# Reading an interface around an exposed phenylalanine

One phenylalanine gives this target site its character. It lies on a strand, with a leucine and a second phenylalanine close by in sequence, and three side chains from a single helix of the starting binder rest against it. The target is a tail protein from Candidatus Desulfatibia profunda, and the sequence here may be only one domain of it. The binder is a 79-residue miniprotein.

Target sequence: MVDYGLKIFDASGSITLDVADKISRLRYSNEVAAGVSSNTTLSDIDGLSSVEISVAIENTVAGSKCSHLFTRSGTIVTWTSQDGVTYNPADSLLFLFLYT

Starting binder sequence: GRRFPINVTESVPESELEPLIRQAMALVASYLGIVIKDFEFDPKSVSPNRNIATFTYRDVDESEDGLEPGIVEIRRYAQ

The predicted pose of the binder on its target:
Amino acid sequence: MVDYGLKIFDASGSITLDVADKISRLRYSNEVAAGVSSNTTLSDIDGLSSVEISVAIENTVAGSKCSHLFTRSGTIVTWTSQDGVTYNPADSLLFLFLYT
Amino acid sequence: GRRFPINVTESVPESELEPLIRQAMALVASYLGIVIKDFEFDPKSVSPNRNIATFTYRDVDESEDGLEPGIVEIRRYAQ
């Protein structure tokens, strides 16, 4: 079994963050393009708590970027590209972590 | 440094938010092929709809001269 996780190391090589050790389970991840909004159903998260995190991954454009708004209603998760408001849209990585 | 704007839509205590943000940034770093050597989160610099965290990292393929701080911009979307 391959464990999905990441480690961040300090200058001495010691682990400062180990995703597999401490945190609620990563259940869903996706890469979504700027300007593209959609949704999907995760039927197995019904009744479970989660945290939805969206990180903009475009870092070369002058001006501010905004990651997709990543929301959940029941078992449906939705990502909505943010454009024409305060920030320019960005390609985003989406993460959903189960909390309990 | 690099900026990685983040949206988090659930209301969670700050003490629980930081570990999740650190975990997400670790995944982003792996996706981008960079190694983050240090990470600093400062939620006190934020408005109600926005969190900004600062971290310091060094690319493993670059000189060891200086660390480039990264800036993680977090936006809490209140609905």

The phenylalanine is the target's Phe95, and its neighbors are Leu93 and Phe97. The binder's first helix covers this patch with Ala24, Leu27 and Val28. Beside the helix, the binder's first strand, from Arg2 to Thr9, runs along the target strand that holds Ile53 and Val55. There Phe4 and Ile6 both lie on Val55, while Asn7 hydrogen-bonds to Ser54 and Ser67. Farther out, the binder's Arg50 reaches the target's Tyr87, and its Tyr77 rests on Leu69.

Structures and outcomes alike are computed, not measured: each verdict on binding reflects how a structure prediction model scored the interface. Whether any of these designs really binds is unknown.

Each candidate below changes the working design, which is the best one so far. Try to guess each outcome before reading on.

## 1. Positions 9 and 73

It seems that threonine 9 to phenylalanine, placed in the starting design together with glutamate 73 to arginine, is unfavorable to predicted binding. Thr9 sits on the first strand, touching the target's Leu69 and Thr71 and hydrogen-bonding to the backbone of Phe70. Glu73 has no steady contact. The candidate's modelled placement is too uncertain to give new contacts. Phenylalanine's bulk, and its inability to replace the side-chain hydrogen bond, may be the trouble. The starting design remains the working design.

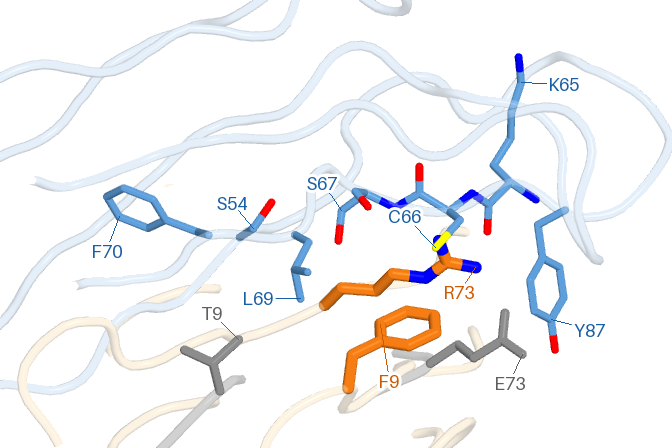
Threonine 9 to phenylalanine and glutamate 73 to arginine, laid onto the earlier pose, with the old side chains gray, the new ones orange, and the target's residues, including Leu69 and Phe70, blue. The close-ups each come from a single predicted structure, whose polar contacts are dashed; only those that persist from model to model count as bonds in the text.

## 2. Positions 6 and 28

On this prediction, isoleucine 6 to tyrosine with valine 28 to methionine would make binding weaker. Before the change, Ile6 on the strand lies on the target's Val55, and Val28 on the helix touches Val55, Leu93 and Phe95. No reliable pose shows what replaces those contacts. Both new side chains are larger, so crowding is a fair inference, but the pair cannot be separated. Neither mutation is kept.

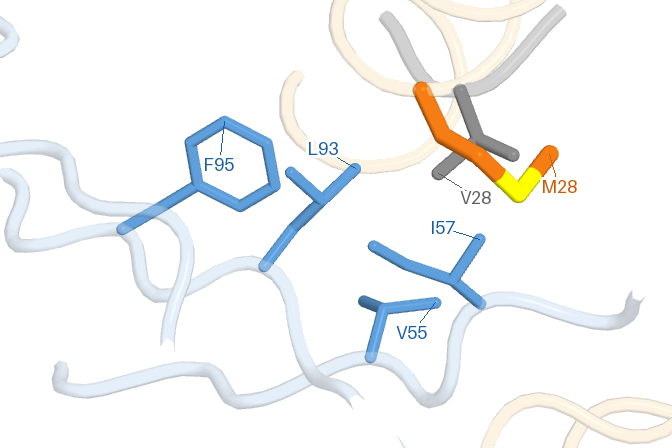
Valine 28 to methionine, near the target's Val55, Leu93 and Phe95.

## 3. Positions 6 and 37

With isoleucine 6 to glutamine and lysine 37 to arginine installed, the binder is predicted to prove inferior. Ile6 again gives up its place on the target's Val55, while Lys37 only grazes Phe9 and Asp10 at the edge of the site. The model does not settle on a dependable pose. A polar amide is probably a poor exchange for a greasy side chain facing valine. The working design stands.

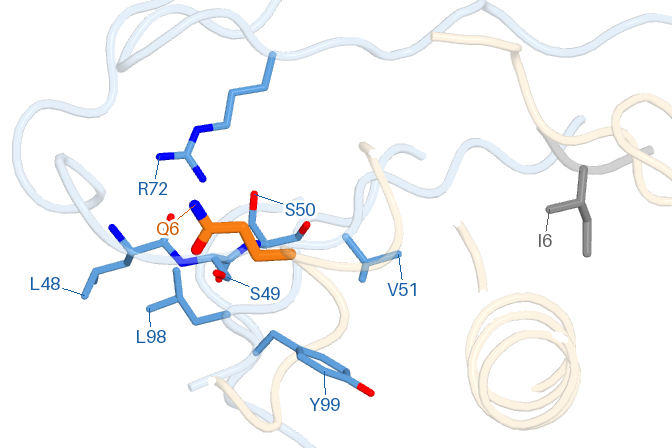
Isoleucine 6 to glutamine, laid onto the earlier pose, with the target's Val51, Arg72 and Tyr99 among the residues drawn.

## 4. Positions 4 and 16

It seems that phenylalanine 4 to arginine, combined with glutamate 16 to tyrosine, is unfavorable to predicted binding. Phe4, on the first strand, covers the target's Val55. Glu16, on the helix, has no steady partner at this stage. The new contacts cannot be read with confidence. Putting a positive charge where an aromatic ring met valine is the likelier problem, though tyrosine 16 may contribute. Both mutations are dropped.

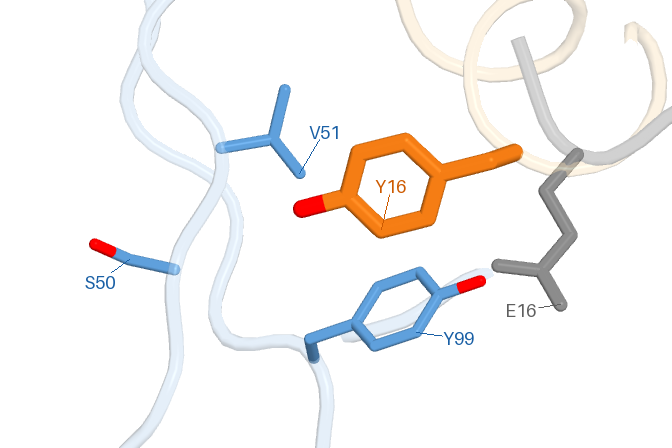
Glutamate 16 to tyrosine, laid onto the earlier pose, with the target's Ser50, Val51 and Tyr99.

## 5. Positions 9 and 31

On this prediction, threonine 9 to proline with tyrosine 31 to lysine would make binding much stronger. Pro9 leaves Leu69, Thr71 and the Phe70 backbone for the target's Val51 and Glu52. On the helix, Tyr31 had hydrogen-bonded to the target's Glu31. Lys31 forms a salt bridge with it instead and keeps touching Leu93.

The pose shifts too. Leu20 gains Ile53, Leu27 gains Phe97, and the side chain of Tyr77 now hydrogen-bonds to the Phe70 backbone. The binder's Glu10 also no longer sits close to the target's Glu52, and relief of that like-charge repulsion may help. Both mutations carry forward in the new working design.

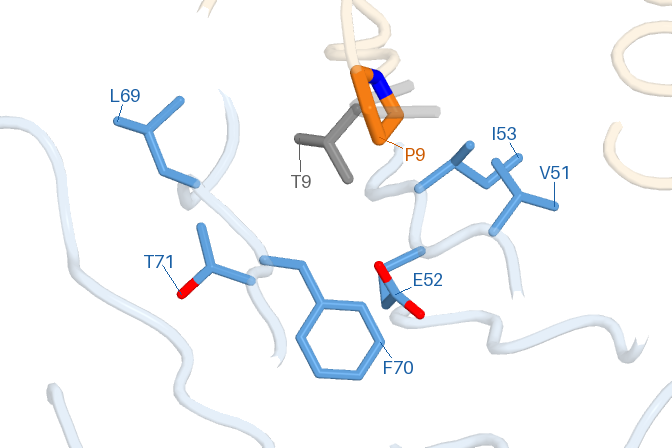
Threonine 9 to proline, near the target's Val51, Glu52, Leu69 and Phe70.

## 6. Positions 23 and 45

With glutamine 23 to arginine and serine 45 to alanine installed, the binder is predicted to prove equivalent. Gln23, on the helix, touches the target's Ile23 and Phe97. Arg23 keeps Phe97, loses Ile23 and hydrogen-bonds to Ser24. Position 45 has no steady target contact before or after. One polar contact gained for one nonpolar contact lost may roughly balance. The working design does not change.

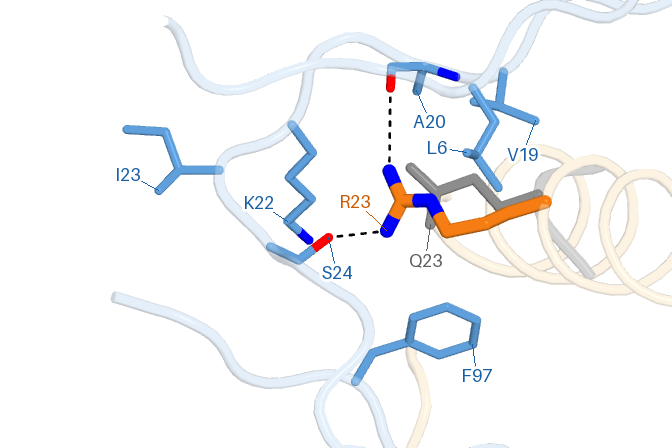
Glutamine 23 to arginine, near the target's Ile23, Ser24 and Phe97.

## 7. Positions 31 and 75

It seems that lysine 31 to tyrosine, made with arginine 75 to serine, is inconsequential for predicted binding. Tyr31 exchanges the salt bridge to the target's Glu31 for a hydrogen bond, keeps Leu93 and adds Ile57. Arg75 had only brushed Cys66 and Tyr87, and Ser75 has no steady contact. Lysine and tyrosine can probably both satisfy this acidic neighbor. That hints that proline 9 mattered more than lysine 31 in the previous gain, but the serine clouds the comparison. Lys31 and Arg75 stay.

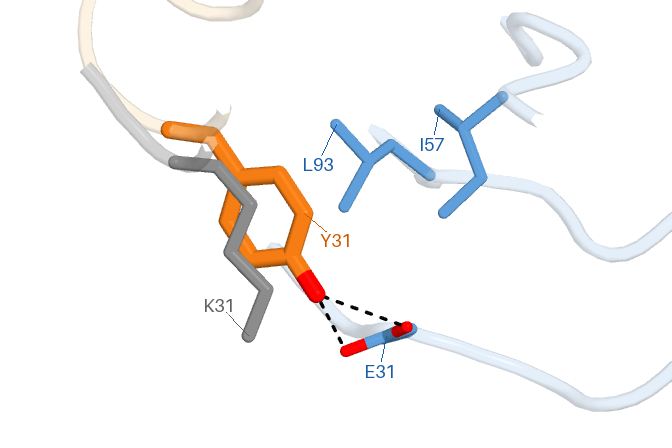
Lysine 31 to tyrosine, near the target's Glu31, Ile57 and Leu93.

## 8. Positions 21 and 50

On this prediction, isoleucine 21 to phenylalanine with arginine 50 to lysine would make binding much weaker. Ile21 has no steady target contact, and Phe21 merely skims Ile53. Arg50 had hydrogen-bonded to the target's Tyr87, and Lys50 loses that bond. The pose also shifts, costing Asn7 its contact with Leu69, Val8 its contact with Ile53 and Pro9 its contact with Glu52. The larger ring at position 21 may disturb the packing, but the lost Tyr87 bond is an equally open explanation. The working design is retained.

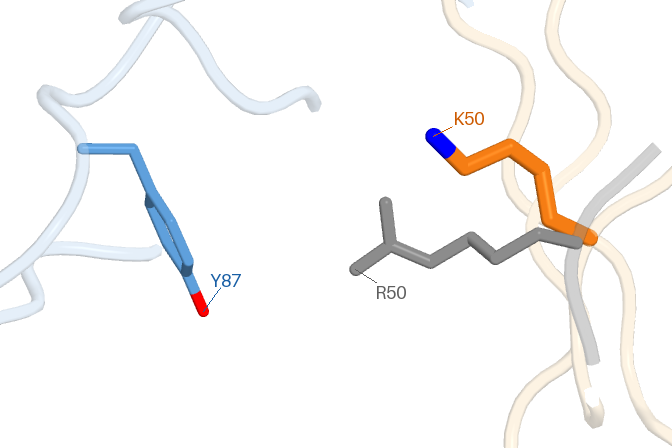
Arginine 50 to lysine, beside the target's Tyr87.

## 9. Positions 13 and 28

With proline 13 to leucine and valine 28 to glutamine installed, the binder is predicted to prove far inferior. Pro13, in the loop before the helix, has no steady contact. Val28 is well placed against the target's Val55, Leu93 and Phe95. The new arrangement is too uncertain to interpret. Glutamine's polarity probably suits that nonpolar patch badly, although leucine 13 could share the blame. Neither mutation is adopted.

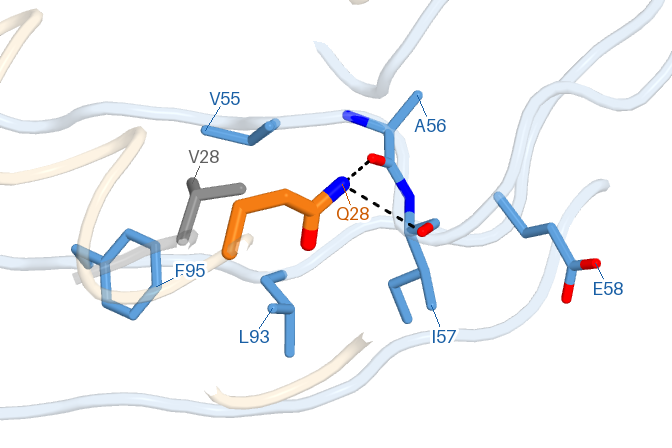
Valine 28 to glutamine, near the target's Val55, Leu93 and Phe95.

## 10. Positions 3 and 4

It seems that arginine 3 to isoleucine, paired with phenylalanine 4 to serine, is strongly unfavorable to predicted binding. Arg3 had only grazed the target's Thr60. Ile3 forms backbone hydrogen bonds with Lys65 and Ser67 and touches Cys66, yet the whole pose is different. Phe4 had rested on Val55, where Ser4 makes only glancing contact. Serine is probably too small and polar to replace the ring, and the new backbone bonds do not rescue the prediction. Arg3 and Phe4 remain.

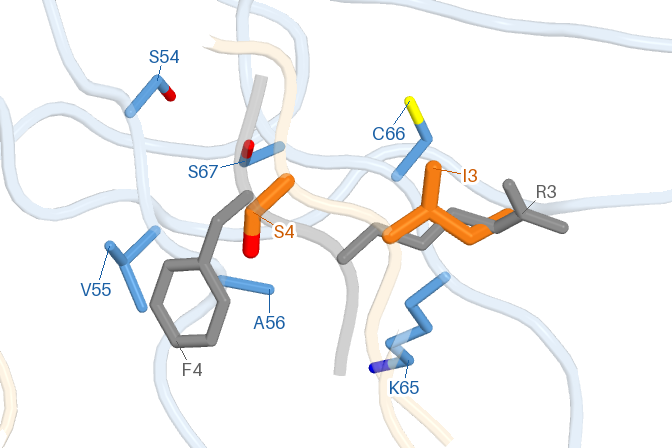
Arginine 3 to isoleucine and phenylalanine 4 to serine, with the old binder laid onto the new pose, near the target's Val55, Lys65 and Ser67.

## 11. Positions 15 and 72

On this prediction, serine 15 to aspartate with valine 72 to alanine would make binding much stronger. Neither position, one on the helix and one on the last strand, has a steady target contact before or after. The changes appear elsewhere. The side chains of Arg2 and Arg3 gain hydrogen bonds to the backbones of Ile57 and Lys65, and Pro5 reaches Cys66, while Leu20 loses Phe97. These contacts do not explain how the mutations produce the gain. Both join the working design.

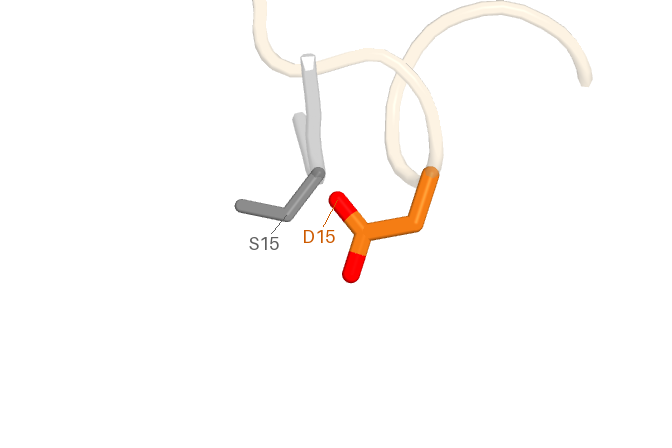
Serine 15 to aspartate, with no target residue close enough to be drawn.

## 12. Positions 12 and 23

With valine 12 to isoleucine and glutamine 23 to alanine installed, the binder is predicted to prove superior, by a plain but not a large margin. Ile12 keeps Val12's contact with the target's Val51, and Ala23 keeps the contact with Phe97. Leu20 gains Lys22 and regains Phe97, and Arg22 reaches Val19. In return, Arg3 loses its bond to the Lys65 backbone and Pro9 loses Glu52. Removing a polar amide beside Phe97 may help, but the two mutations are not separated. Both carry forward.

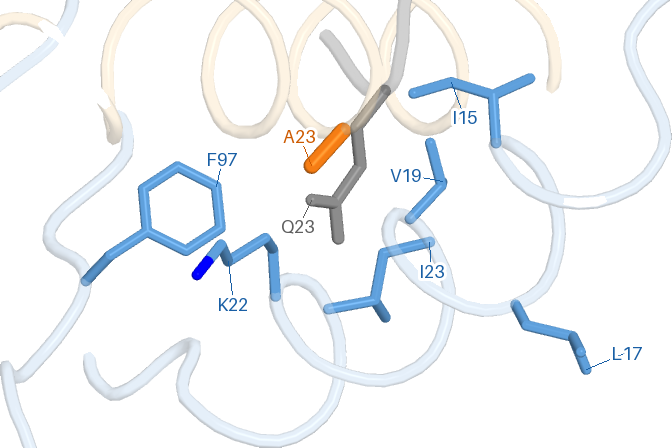
Glutamine 23 to alanine, near the target's Val19, Ile23 and Phe97.

## 13. Positions 3 and 6

It seems that arginine 3 to aspartate, together with isoleucine 6 to histidine, is strongly unfavorable to predicted binding. Arg3 had lightly touched the target's Val61, Ala62 and Gly63, and Asp3 touches nothing steadily. His6 loses Ile6's place on Val55. As the pose shifts, Arg2 loses Ile57 and Asn59, and Phe4 loses Val55. New helix contacts with Phe97 and Ile53 do not compensate. Histidine's polarity is a plausible fault beside valine. The working design holds.

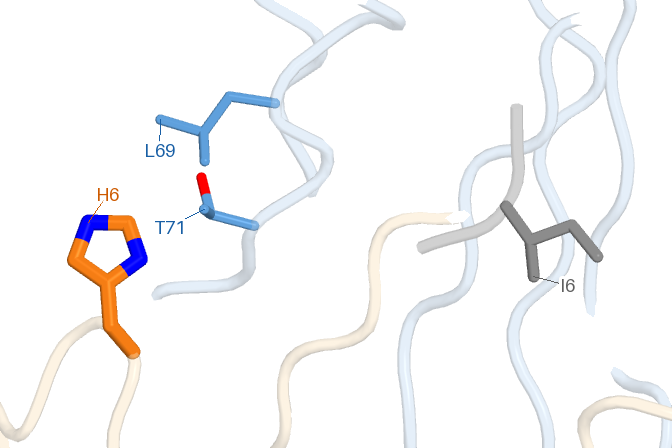
Isoleucine 6 to histidine, with the old binder laid onto the new pose, near the target's Leu69 and Thr71.

## 14. Positions 31 and 77

On this prediction, lysine 31 to leucine with tyrosine 77 to leucine would make binding much weaker. Leu31 still touches the target's Leu93 but loses the salt bridge to Glu31. Leu77 moves from Leu69 to Ile23. The shifted pose also loses Arg2's bond to the Ile57 backbone and Glu16's salt bridge to Lys22. Leucine's lack of charge leaves Glu31 unpaired, a likely cost, though its share is unknown. Lys31 and Tyr77 stay.

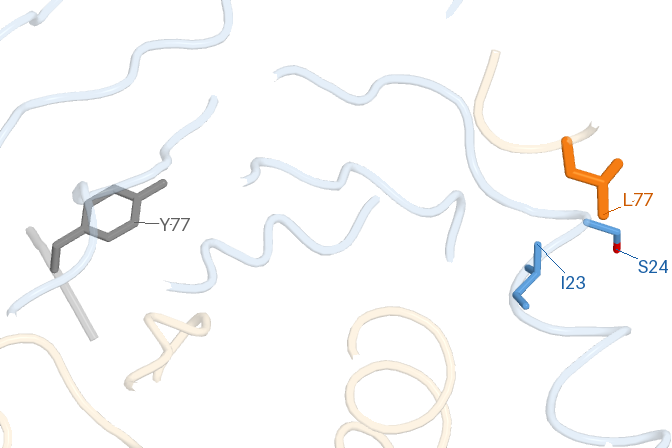
Tyrosine 77 to leucine, with the old binder laid onto the new pose, near the target's Ile23 and Ser24.

## 15. Positions 3 and 22

With arginine 3 to serine and arginine 22 to leucine installed, the binder is predicted to prove far inferior. Ser3 makes only passing contact with the target's Asn59 and Thr60. On the helix, Arg22 spans Ile15 and Val19, while Leu22 keeps only Val19, perhaps because it is shorter. The pose shifts, and Arg2, Pro5 and Val8 lose Ile57, Cys66 and Ile53 respectively. Phe4 gains Ile57 and Pro9 regains Glu52, without rescuing the score. Both arginines are retained.

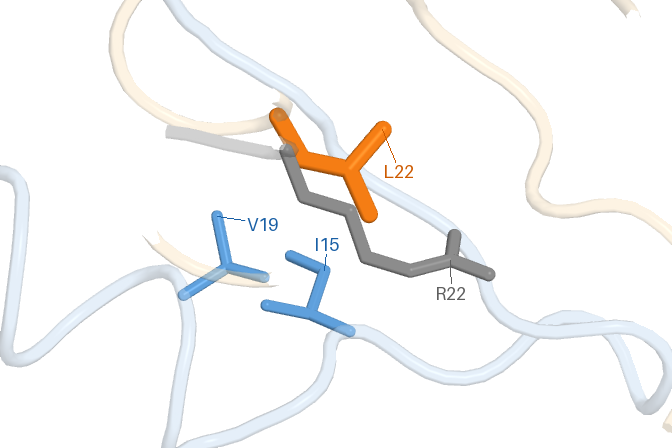
Arginine 22 to leucine, near the target's Ile15 and Val19.

## 16. Positions 4 and 8

It seems that phenylalanine 4 to glutamine, made with valine 8 to phenylalanine, is strongly unfavorable to predicted binding. These strand residues normally cover the target's Val55 and Ile53. The candidate's pose is not dependable enough to show their replacements at work. Glutamine's polar end is probably a poor match for Val55, but the bulkier residue 8 may matter as well. The working design is unchanged.

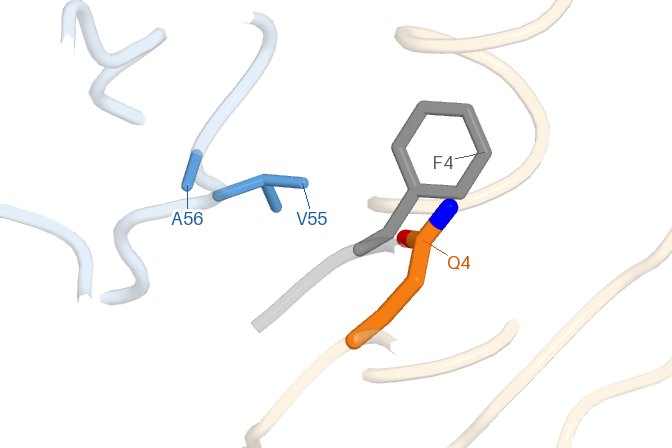
Phenylalanine 4 to glutamine, laid onto the earlier pose, near the target's Val55 and Ala56.

## 17. Positions 77 and 79

On this prediction, tyrosine 77 to arginine with glutamine 79 to asparagine would make binding much weaker. Tyr77 loses its contact with the target's Leu69, and Gln79 its contact with Thr71. Neither replacement finds a steady partner. The pose shifts, and Arg2 lets go of Ile57 and Asn59. A charged arginine is probably less at home than an aromatic ring beside leucine. Both original residues stay.

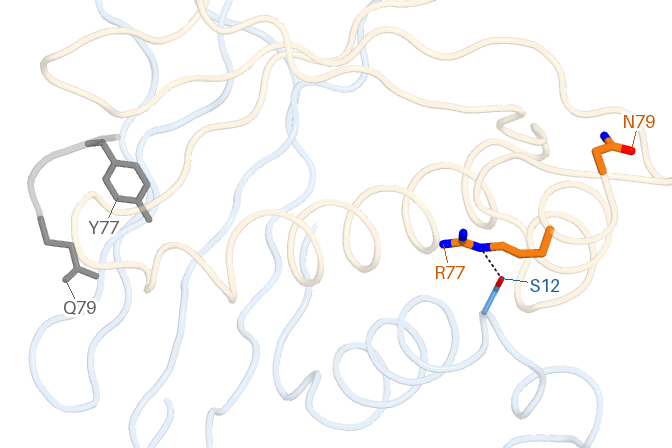
Tyrosine 77 to arginine and glutamine 79 to asparagine, with the old binder laid onto the new pose, near the target's Ser12.

## 18. Positions 19 and 77

With proline 19 to valine and tyrosine 77 to histidine installed, the binder is predicted to prove equivalent. Val19, near the start of the helix, keeps the target's Asp18 and Lys22 and adds Val19 of the target. His77 keeps Leu69, perhaps because it is still an aromatic ring. Arg3 gains contacts with Gly63 and the Lys65 backbone, but the prediction does not improve. Neither mutation is carried forward.

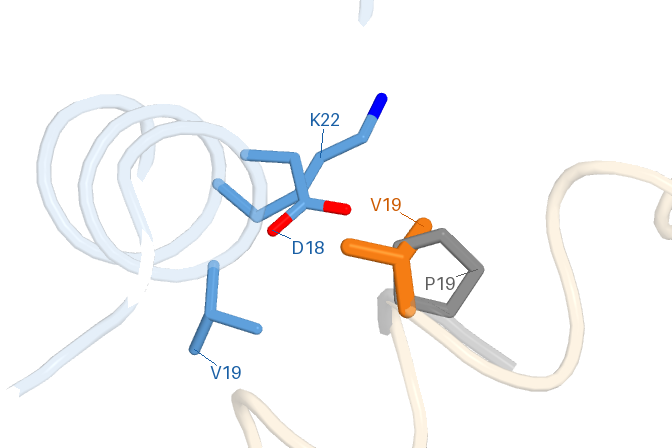
Proline 19 to valine, near the target's Asp18, Val19 and Lys22.

## 19. Positions 2 and 24

It seems that arginine 2 to leucine, joined with alanine 24 to proline, is strongly unfavorable to predicted binding. Arg2's side chain hydrogen-bonds to the Ile57 backbone and touches Asn59. Ala24 sits within the helix against the target's Phe95. The candidate has no trustworthy pose. Proline tends to disrupt helices, which is a likely cause, but losing the arginine may also cost something. The working design stands.

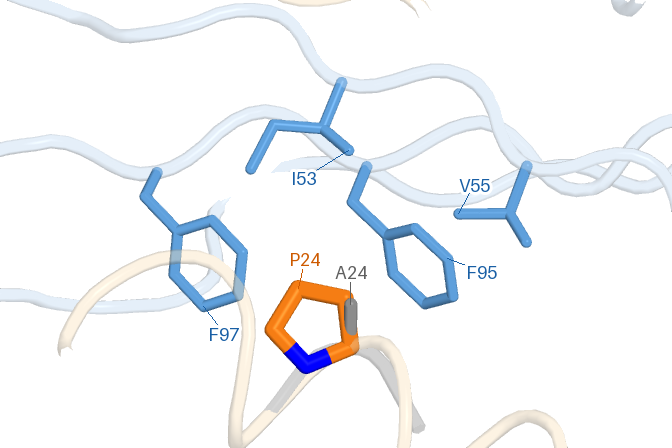
Alanine 24 to proline, near the target's Ile53, Phe95 and Phe97.

## The final design

The overall best is the design reached with the mutations at positions 12 and 23. Relative to the start it carries proline 9, isoleucine 12, aspartate 15, alanine 23, lysine 31 and alanine 72, and its predicted binding is far better.

Final binder sequence: GRRFPINVPESIPEDELEPLIRAAMALVASKLGIVIKDFEFDPKSVSPNRNIATFTYRDVDESEDGLEPGIAEIRRYAQ

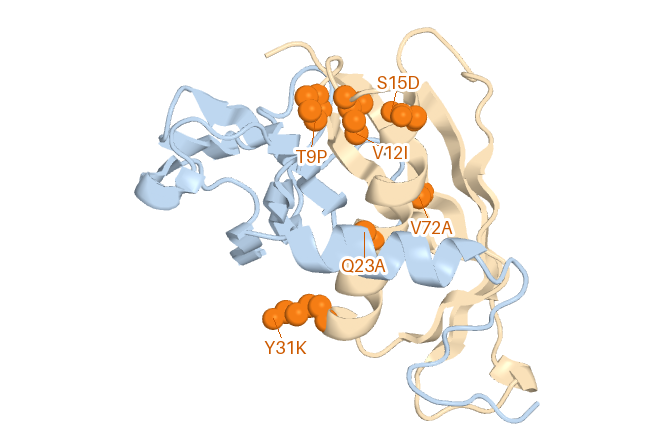
The whole final complex, with the target pale blue, the binder pale orange, and the side chains that differ from the start shown as orange spheres.

## What this target wants from a binder

The predictions favor a nonpolar first strand against the target's Val55 and Ile53. Phenylalanine at position 4 fares better than arginine, serine or glutamine, and isoleucine at position 6 better than tyrosine, glutamine or histidine. Every one of those replacements came with a second mutation, so the pattern is suggestive, not proven. At position 9, proline is favored and phenylalanine is not, again in pairs.

On the helix, the predictions favor small or medium nonpolar residues facing Leu93, Phe95 and Phe97: alanine at 23 and 24, leucine at 27, valine at 28. Leucine 27 was never varied. Proline within the helix is best avoided. Opposite Glu31, position 31 seems to want a partner for the acid, and lysine and tyrosine look interchangeable, while leucine appears in a much weaker candidate.

At the edges, an aromatic residue at 77 suits Leu69, with tyrosine and histidine scoring alike. Keeping arginine at 2, 22 and 50 is the cautious choice, since each was replaced only once and never alone. Arginine 3 is harder to judge, because each of its replacements came with a change at another contact residue.

Finally, the large gain with aspartate 15 and alanine 72 came without direct contact from either, so positions away from the interface deserve attention too.